# Fitting a minibinder to a Caulobacter BrnT toxin

An exposed strand edge needs backbone hydrogen bonds, a greasy patch needs cover, and a cluster of lysines and arginines needs compatible charge. This site on a BrnT family toxin from Caulobacter presents all three to a 64-residue minibinder. Every structure and binding effect here is computed, and none is measured.

Target sequence: MQFDVQFDPAKNQANIAKHGVSLERAPEMDIRAVLVDERHDYGEVRYRALGFIDGVAHCLVFTDRQGELRAISLRRAHQKEMKRYVSQANG

Starting binder: SPEFDRLYTRAYLRAGRRAARRPGAKLVTFTVPFRGRIYRGQGLFIKPRRPTREDEEAAADDPQ

Predicted complex (target, then binder):
């Protein structure tokens, strides 16, 4: 499942420089798990989505502020992250 | 379609937050009404007990 994503072009350039992946690709993700992190921000909820783009595991960080979904970062997922997902999906 | 994807994600998050009153992982299912049809979705929703090192690094890595 993908989602329509908004992003700051400057954040996208930084993401490409750091991770080699454009935030434009966030809608391509087949999301398999979503982790919520309410502890870090007032006024917005931050989520981490784990899933696949072209069969390659990725991790997308995004926020939801009053219905506005914004992509923050997108990168290939570390193997440890995917192992946690697989373990919890089987539990 | 971008509108459908947004509605799907919203339904996913809503179902997840309702289901995840305690830390842990839950498989959530939900429906998405769209253009006269009802689509079904499912996915894992995780409320971690504490941020992990990787979670903290990802959250702190907020590009400007």

Initially, the binder's first helix covers target V34, Y47, F62 and L69, its second strand pairs with target residues 32–36, and its acidic second helix and tail face basic side chains. Each variant mutates the incumbent, the best design so far. Mutated residues belong to the binder, and their partners to the target.

## 1. R6K and K47R

R6, in the first helix, only grazes target F3, G67 and L69, while loop residue K47 rests on V36. Per the model, binding moves upward, and this variant becomes the incumbent. K6 finds no lasting partner, but R47 keeps V36 and adds a salt bridge to E38. Arginine's longer reach may help, though neither mutation is tested alone.

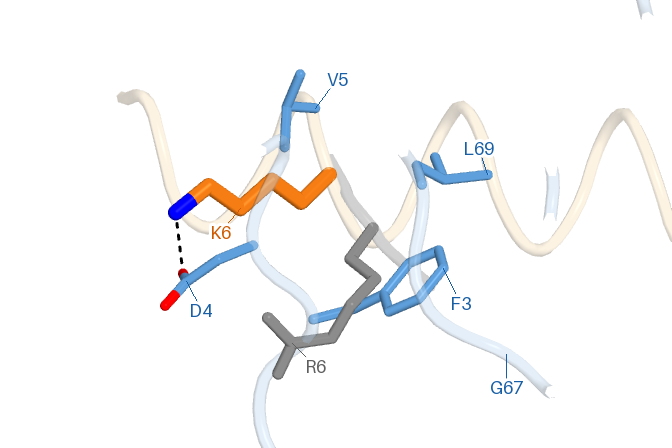
R6K near target F3, D4 and L69, with the old side chain gray, the new one orange and target residues blue. Throughout, dashed lines are the polar contacts of just the one model drawn; the text goes by what most predictions agree on, which may be fewer bonds.

## 2. Y12I

Y12, in the first helix, packs against target I31 and V34 and hydrogen-bonds to the R32 backbone. The model suggests that Y12I leaves affinity far lower. No reliable pose emerges, so any explanation is tentative, but isoleucine lacks both the broad ring and the hydroxyl.

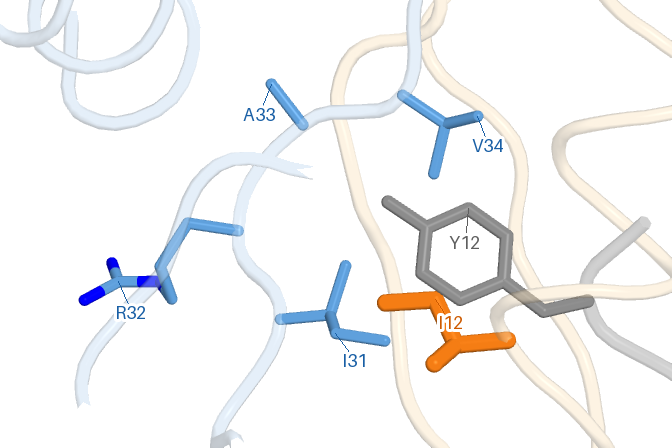
Y12I beside target I31, R32 and V34.

## 3. A25E and F45M

A25, in the first strand, brushes target Q88; F45, in the second, lies against V34, V36 and Y47. Swap in both and the binder ends up weaker in the prediction. E25 has no steady partner, and M45 retains only V34. A flexible chain may cover this patch less well than a ring, though A25E could contribute.

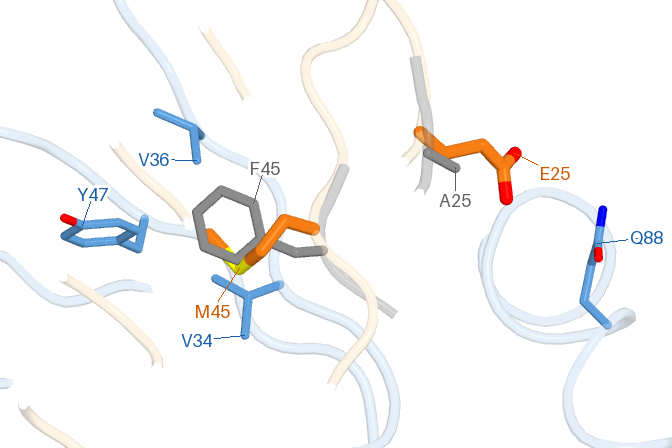
F45M and A25E with target V34, V36, Y47 and Q88.

## 4. A25Q, E57Y and D61Y

A25 again skims target Q88. In the second helix, E57 has no steady partner, while D61 hydrogen-bonds to K18, H19 and H78. These mutations render the binder neither more nor less potent in the model, so the incumbent stays. The pose shifts: Y57 meets E81, while Q25 and Y61 hold nothing consistently. Gains and losses may cancel.

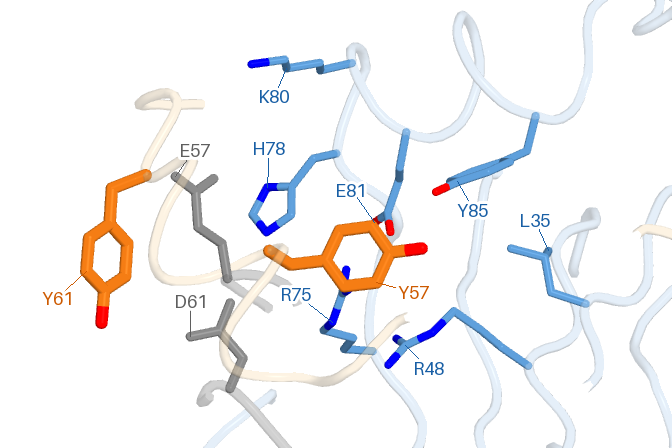
E57Y and D61Y near target H78, K80 and E81.

## 5. D61E

D61 bonds to target K18 and H19 through its backbone and also hydrogen-bonds to H78. Predicted target engagement after D61E is comparable to the incumbent's, and D61 stays. Glutamate forms a salt bridge with K18 and a hydrogen bond with H19, apparently an even exchange.

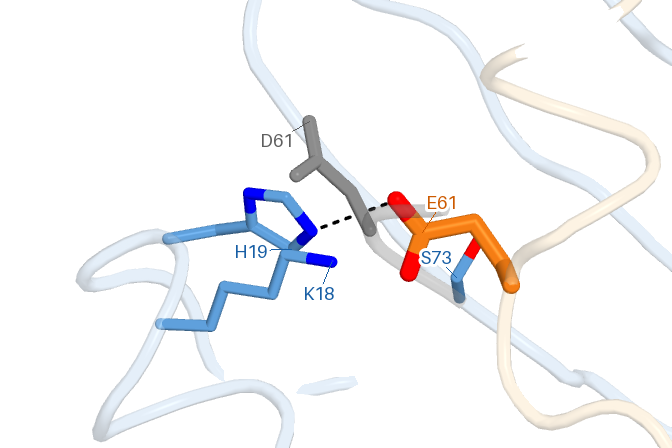
D61E with target K18 and H19, the old binder overlaid on the new pose.

## 6. L44F, I46L and A59Q

Strand residues L44 and I46 pair with the target backbone at R32, V34 and V36. L44 also packs against A33, Y85 and Q88, and I46 against L35; A59, in the second helix, has no regular contact. Per the model, binding drops sharply, with no trustworthy pose. Reshaped side chains may disturb strand pairing, but no single mutation can be blamed.

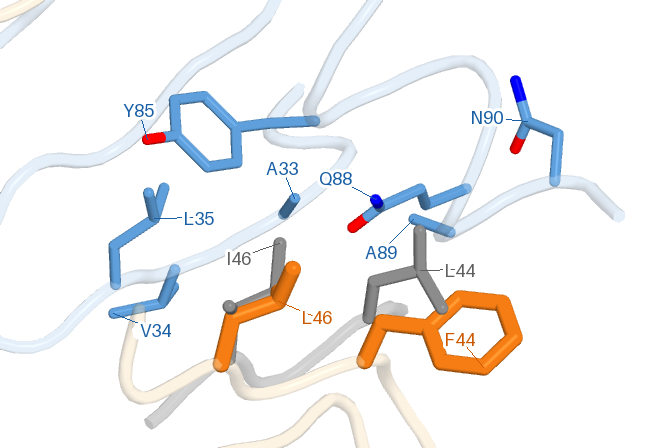
L44F and I46L near target A33, V34, L35 and Y85.

## 7. L13M

L13, in the first helix, sits against target Y47 and F62. The model suggests that L13M leaves affinity higher, and it is carried forward. Methionine keeps both aromatic partners and also reaches V34. Its unbranched, flexible chain probably adapts well to this hydrophobic surface.

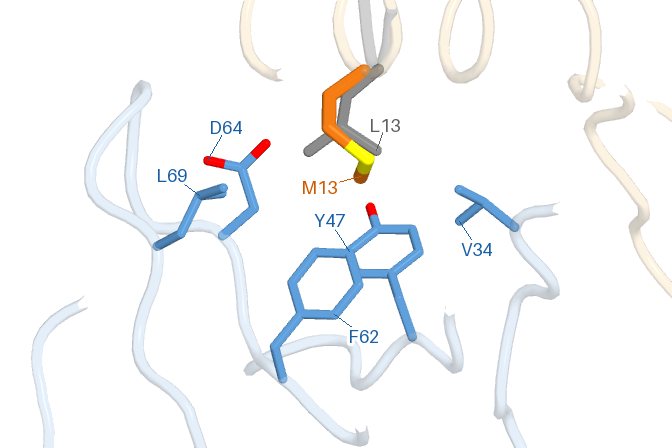
L13M among target V34, Y47 and F62.

## 8. T52Y

T52, in the loop before the second helix, leans on target R84. Swap in tyrosine and the binder is predicted to end up much weaker. The model cannot place it convincingly; a large ring may simply not fit where threonine does.

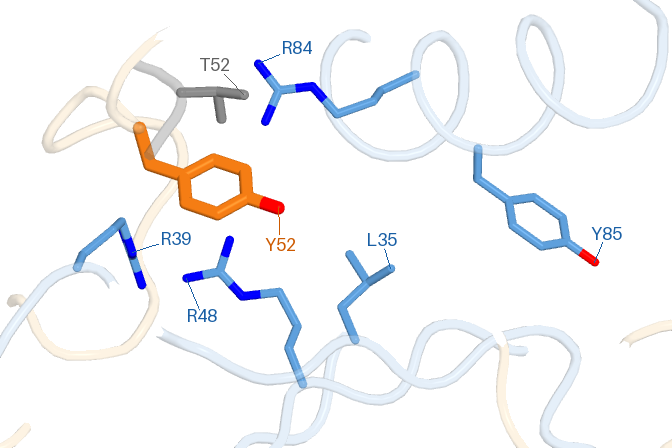
T52Y near target R48, R84 and Y85.

## 9. M13F

M13 touches target V34, Y47 and F62. M13F renders the binder far less potent in the model. Phenylalanine trades Y47 for L69, and neighboring binder Y12 loses I31 and its bond to R32. The rigid ring seems to unsettle the helix's fit.

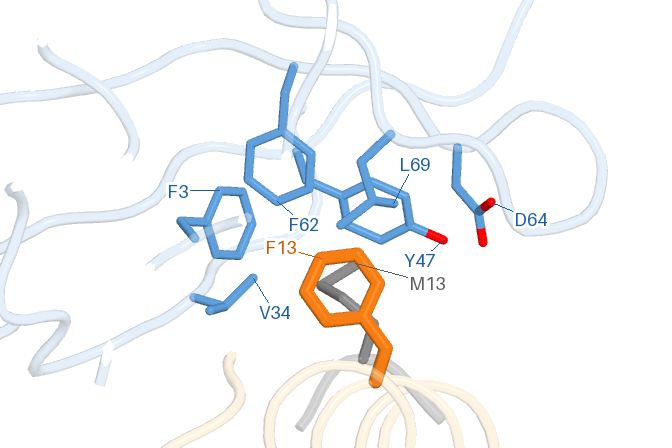
M13F among target V34, Y47, F62 and L69.

## 10. E56L

E56, in the second helix, packs against target R39 without a salt bridge. Predicted engagement improves with E56L, giving a new incumbent. Leucine also lies on R39, while binder A59 gains R39 and D55 gains Y85, although both binder bonds to R32 disappear. Arginine's stem is hydrocarbon, which may suit a nonpolar neighbor.

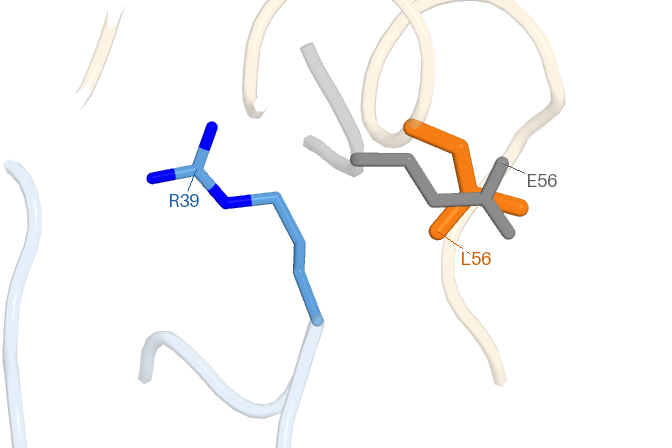
E56L beside target R39.

## 11. T9D, F45L and E54D

T9, in the first helix, touches target F3 and bonds to the Q2 backbone. F45 covers V34 and Y47; E54, in the second helix, touches K80 and ion-pairs with R84. Per the model, binding falls steeply, and no dependable pose remains. Charge beside F3, a lost ring or a shortened acid could each be responsible.

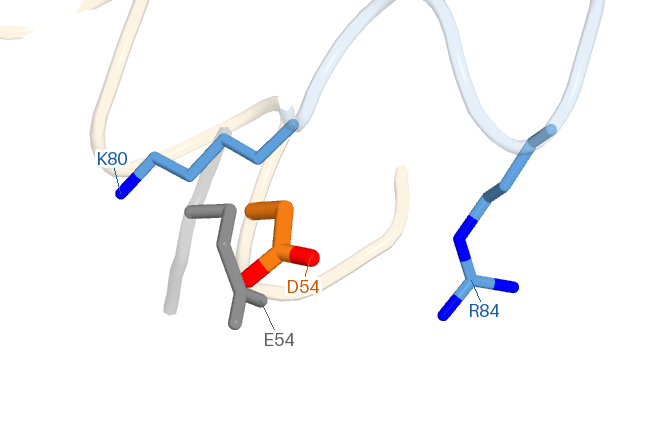
E54D near target K80 and R84.

## 12. M13V and P63V

M13 now rests on target Y47 and F62, while tail residue P63 touches I72 and S73 and makes a backbone bond to R46. The model suggests that the pair leaves affinity about where it was, so neither is kept. V13 preserves both aromatic contacts, and V63 engages A14, N15 and S73. Valine appears tolerable at both positions, unless opposing effects cancel.

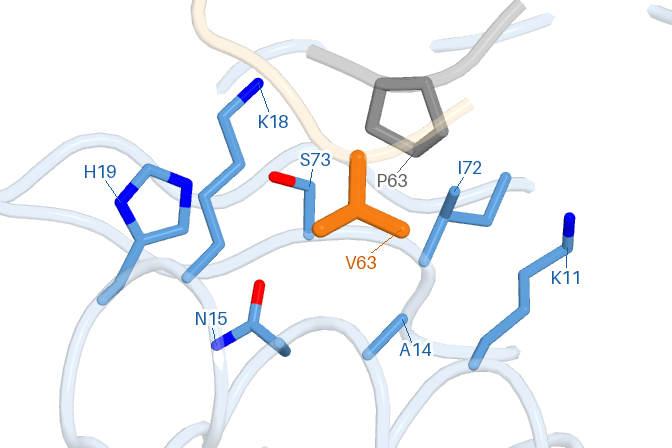
P63V near target A14, N15 and S73.

## 13. K6R and A58E

K6 now forms a salt bridge with target D4; A58, in the second helix, grazes R39, R75, H78 and E81. Swap in both and the binder is expected to bind much like the incumbent, which stays. R6 touches Q2. E58 pairs with R48 but approaches E81, so repulsion may offset attraction.

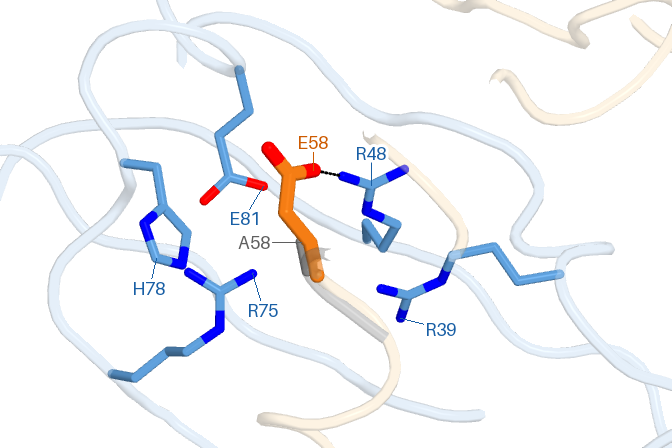
A58E among target R48, H78 and E81.

## 14. K6R, G43S and P63D

K6 pairs with target D4, strand residue G43 has no steady partner, and P63 contacts R46, I72 and S73. Together these mutations render the binder more potent in the model, and all are carried forward. The new side chains make only glancing contacts, which do not explain the gain. Elsewhere, binder F4, D5 and T9 gain contacts with target M1, Q2 and D4, respectively.

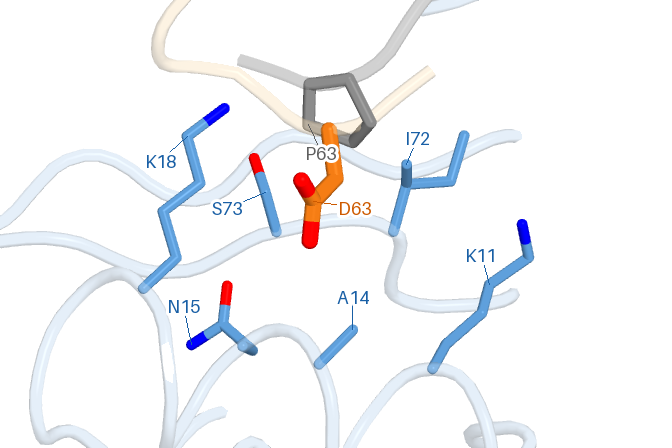
P63D near target K11, K18 and I72.

## 15. F45Y

F45 now packs only against target V34. Predicted engagement after F45Y is greatly reduced. Tyrosine touches both V34 and Y47, yet binder T9 loses F3 and L69, and D5 loses M1. The added hydroxyl may be awkward in this greasy patch and displace the first helix.

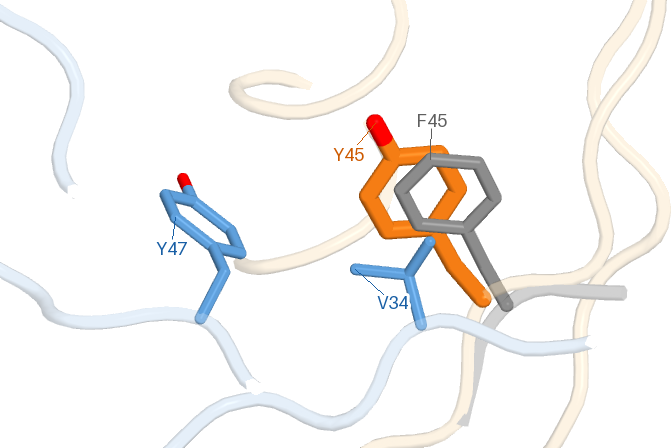
F45Y beside target V34 and Y47.

## 16. Y12F, P48W and D55Q

Y12 lies on target F3 and V34, and loop residue P48 skims L35, V36, E38 and Y85. D55, in the second helix, ion-pairs with R48 and hydrogen-bonds to R39 and Y85. Per the model, binding moves far downward. F12 adds F62 and W48 packs on L35 and Y85, but Q55 merely brushes Y85. Losing the aspartate's network is a plausible but unisolated cause.

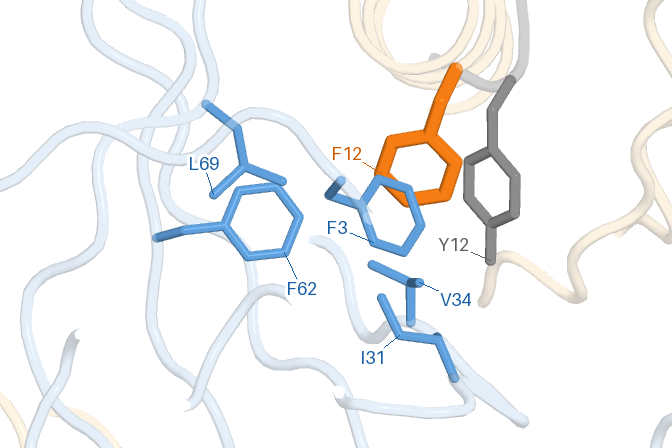
Y12F among target F3, V34 and F62.

## 17. D5L, R17A and A60P

In the first helix, D5 contacts target M1 and Q2, and R17 forms a salt bridge with D64. In the second, A60's backbone bonds to K18. The model suggests that these mutations leave affinity much lower. The pose shifts, with L5 on E28, A17 on Y47 and P60 on R39. Lost polar anchors may let the first helix slide toward target P27.

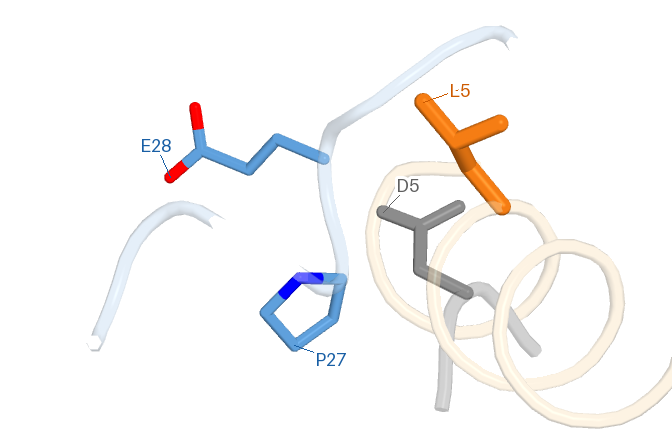
D5L near target P27 and E28, the old binder overlaid on the new pose.

## 18. R17S

R17 holds target D64 through a salt bridge. Swap in serine alone and the binder ends up far weaker in the prediction. S17 hydrogen-bonds to Y47 and D64, but the first helix again leaves M1 and meets P27. Arginine's length and charge probably keep it in place.

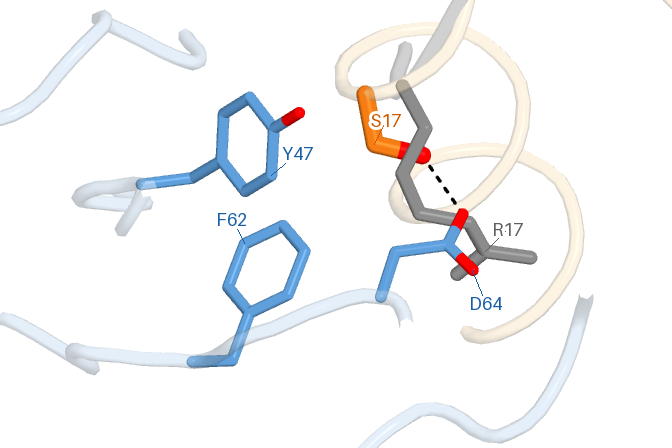
R17S near target Y47, F62 and D64, the old binder overlaid on the new pose.

## What this target wants

The best design is variant 14, which carries L13M, G43S, K47R, E56L and P63D, with position 6 back to arginine. It is predicted to bind far better than the start, with a confidently modelled interface.

Final binder: SPEFDRLYTRAYMRAGRRAARRPGAKLVTFTVPFRGRIYRGQSLFIRPRRPTREDLEAAADDDQ

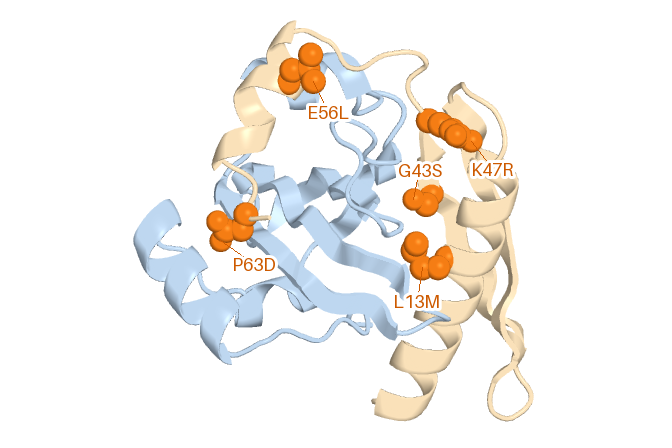
The final complex, with the target pale blue, the binder pale orange and side chains that differ from the start as orange spheres.

The predictions favor a closely fitted hydrophobic core: binder Y12, M13 and F45 over target F3, V34, Y47, F62 and L69. Position 12 suits an aromatic ring, 13 a flexible aliphatic chain, and 45 phenylalanine. Binder L44 and I46 supply backbone pairing with target V34 and V36.

Around that core, they favor arginine at binder 17 for target D64, a small residue at 52 and leucine at 56 against target R39. With less direct evidence, they support arginine at 47 for target E38, and acids at 54 and 55 for target K80 and R48. Binder 61 and the tail look more forgiving.

They argue against isoleucine at 12, phenylalanine at 13, serine at 17 and tyrosine at 45 or 52. An extra local contact is a poor bargain when the first helix loses its seat.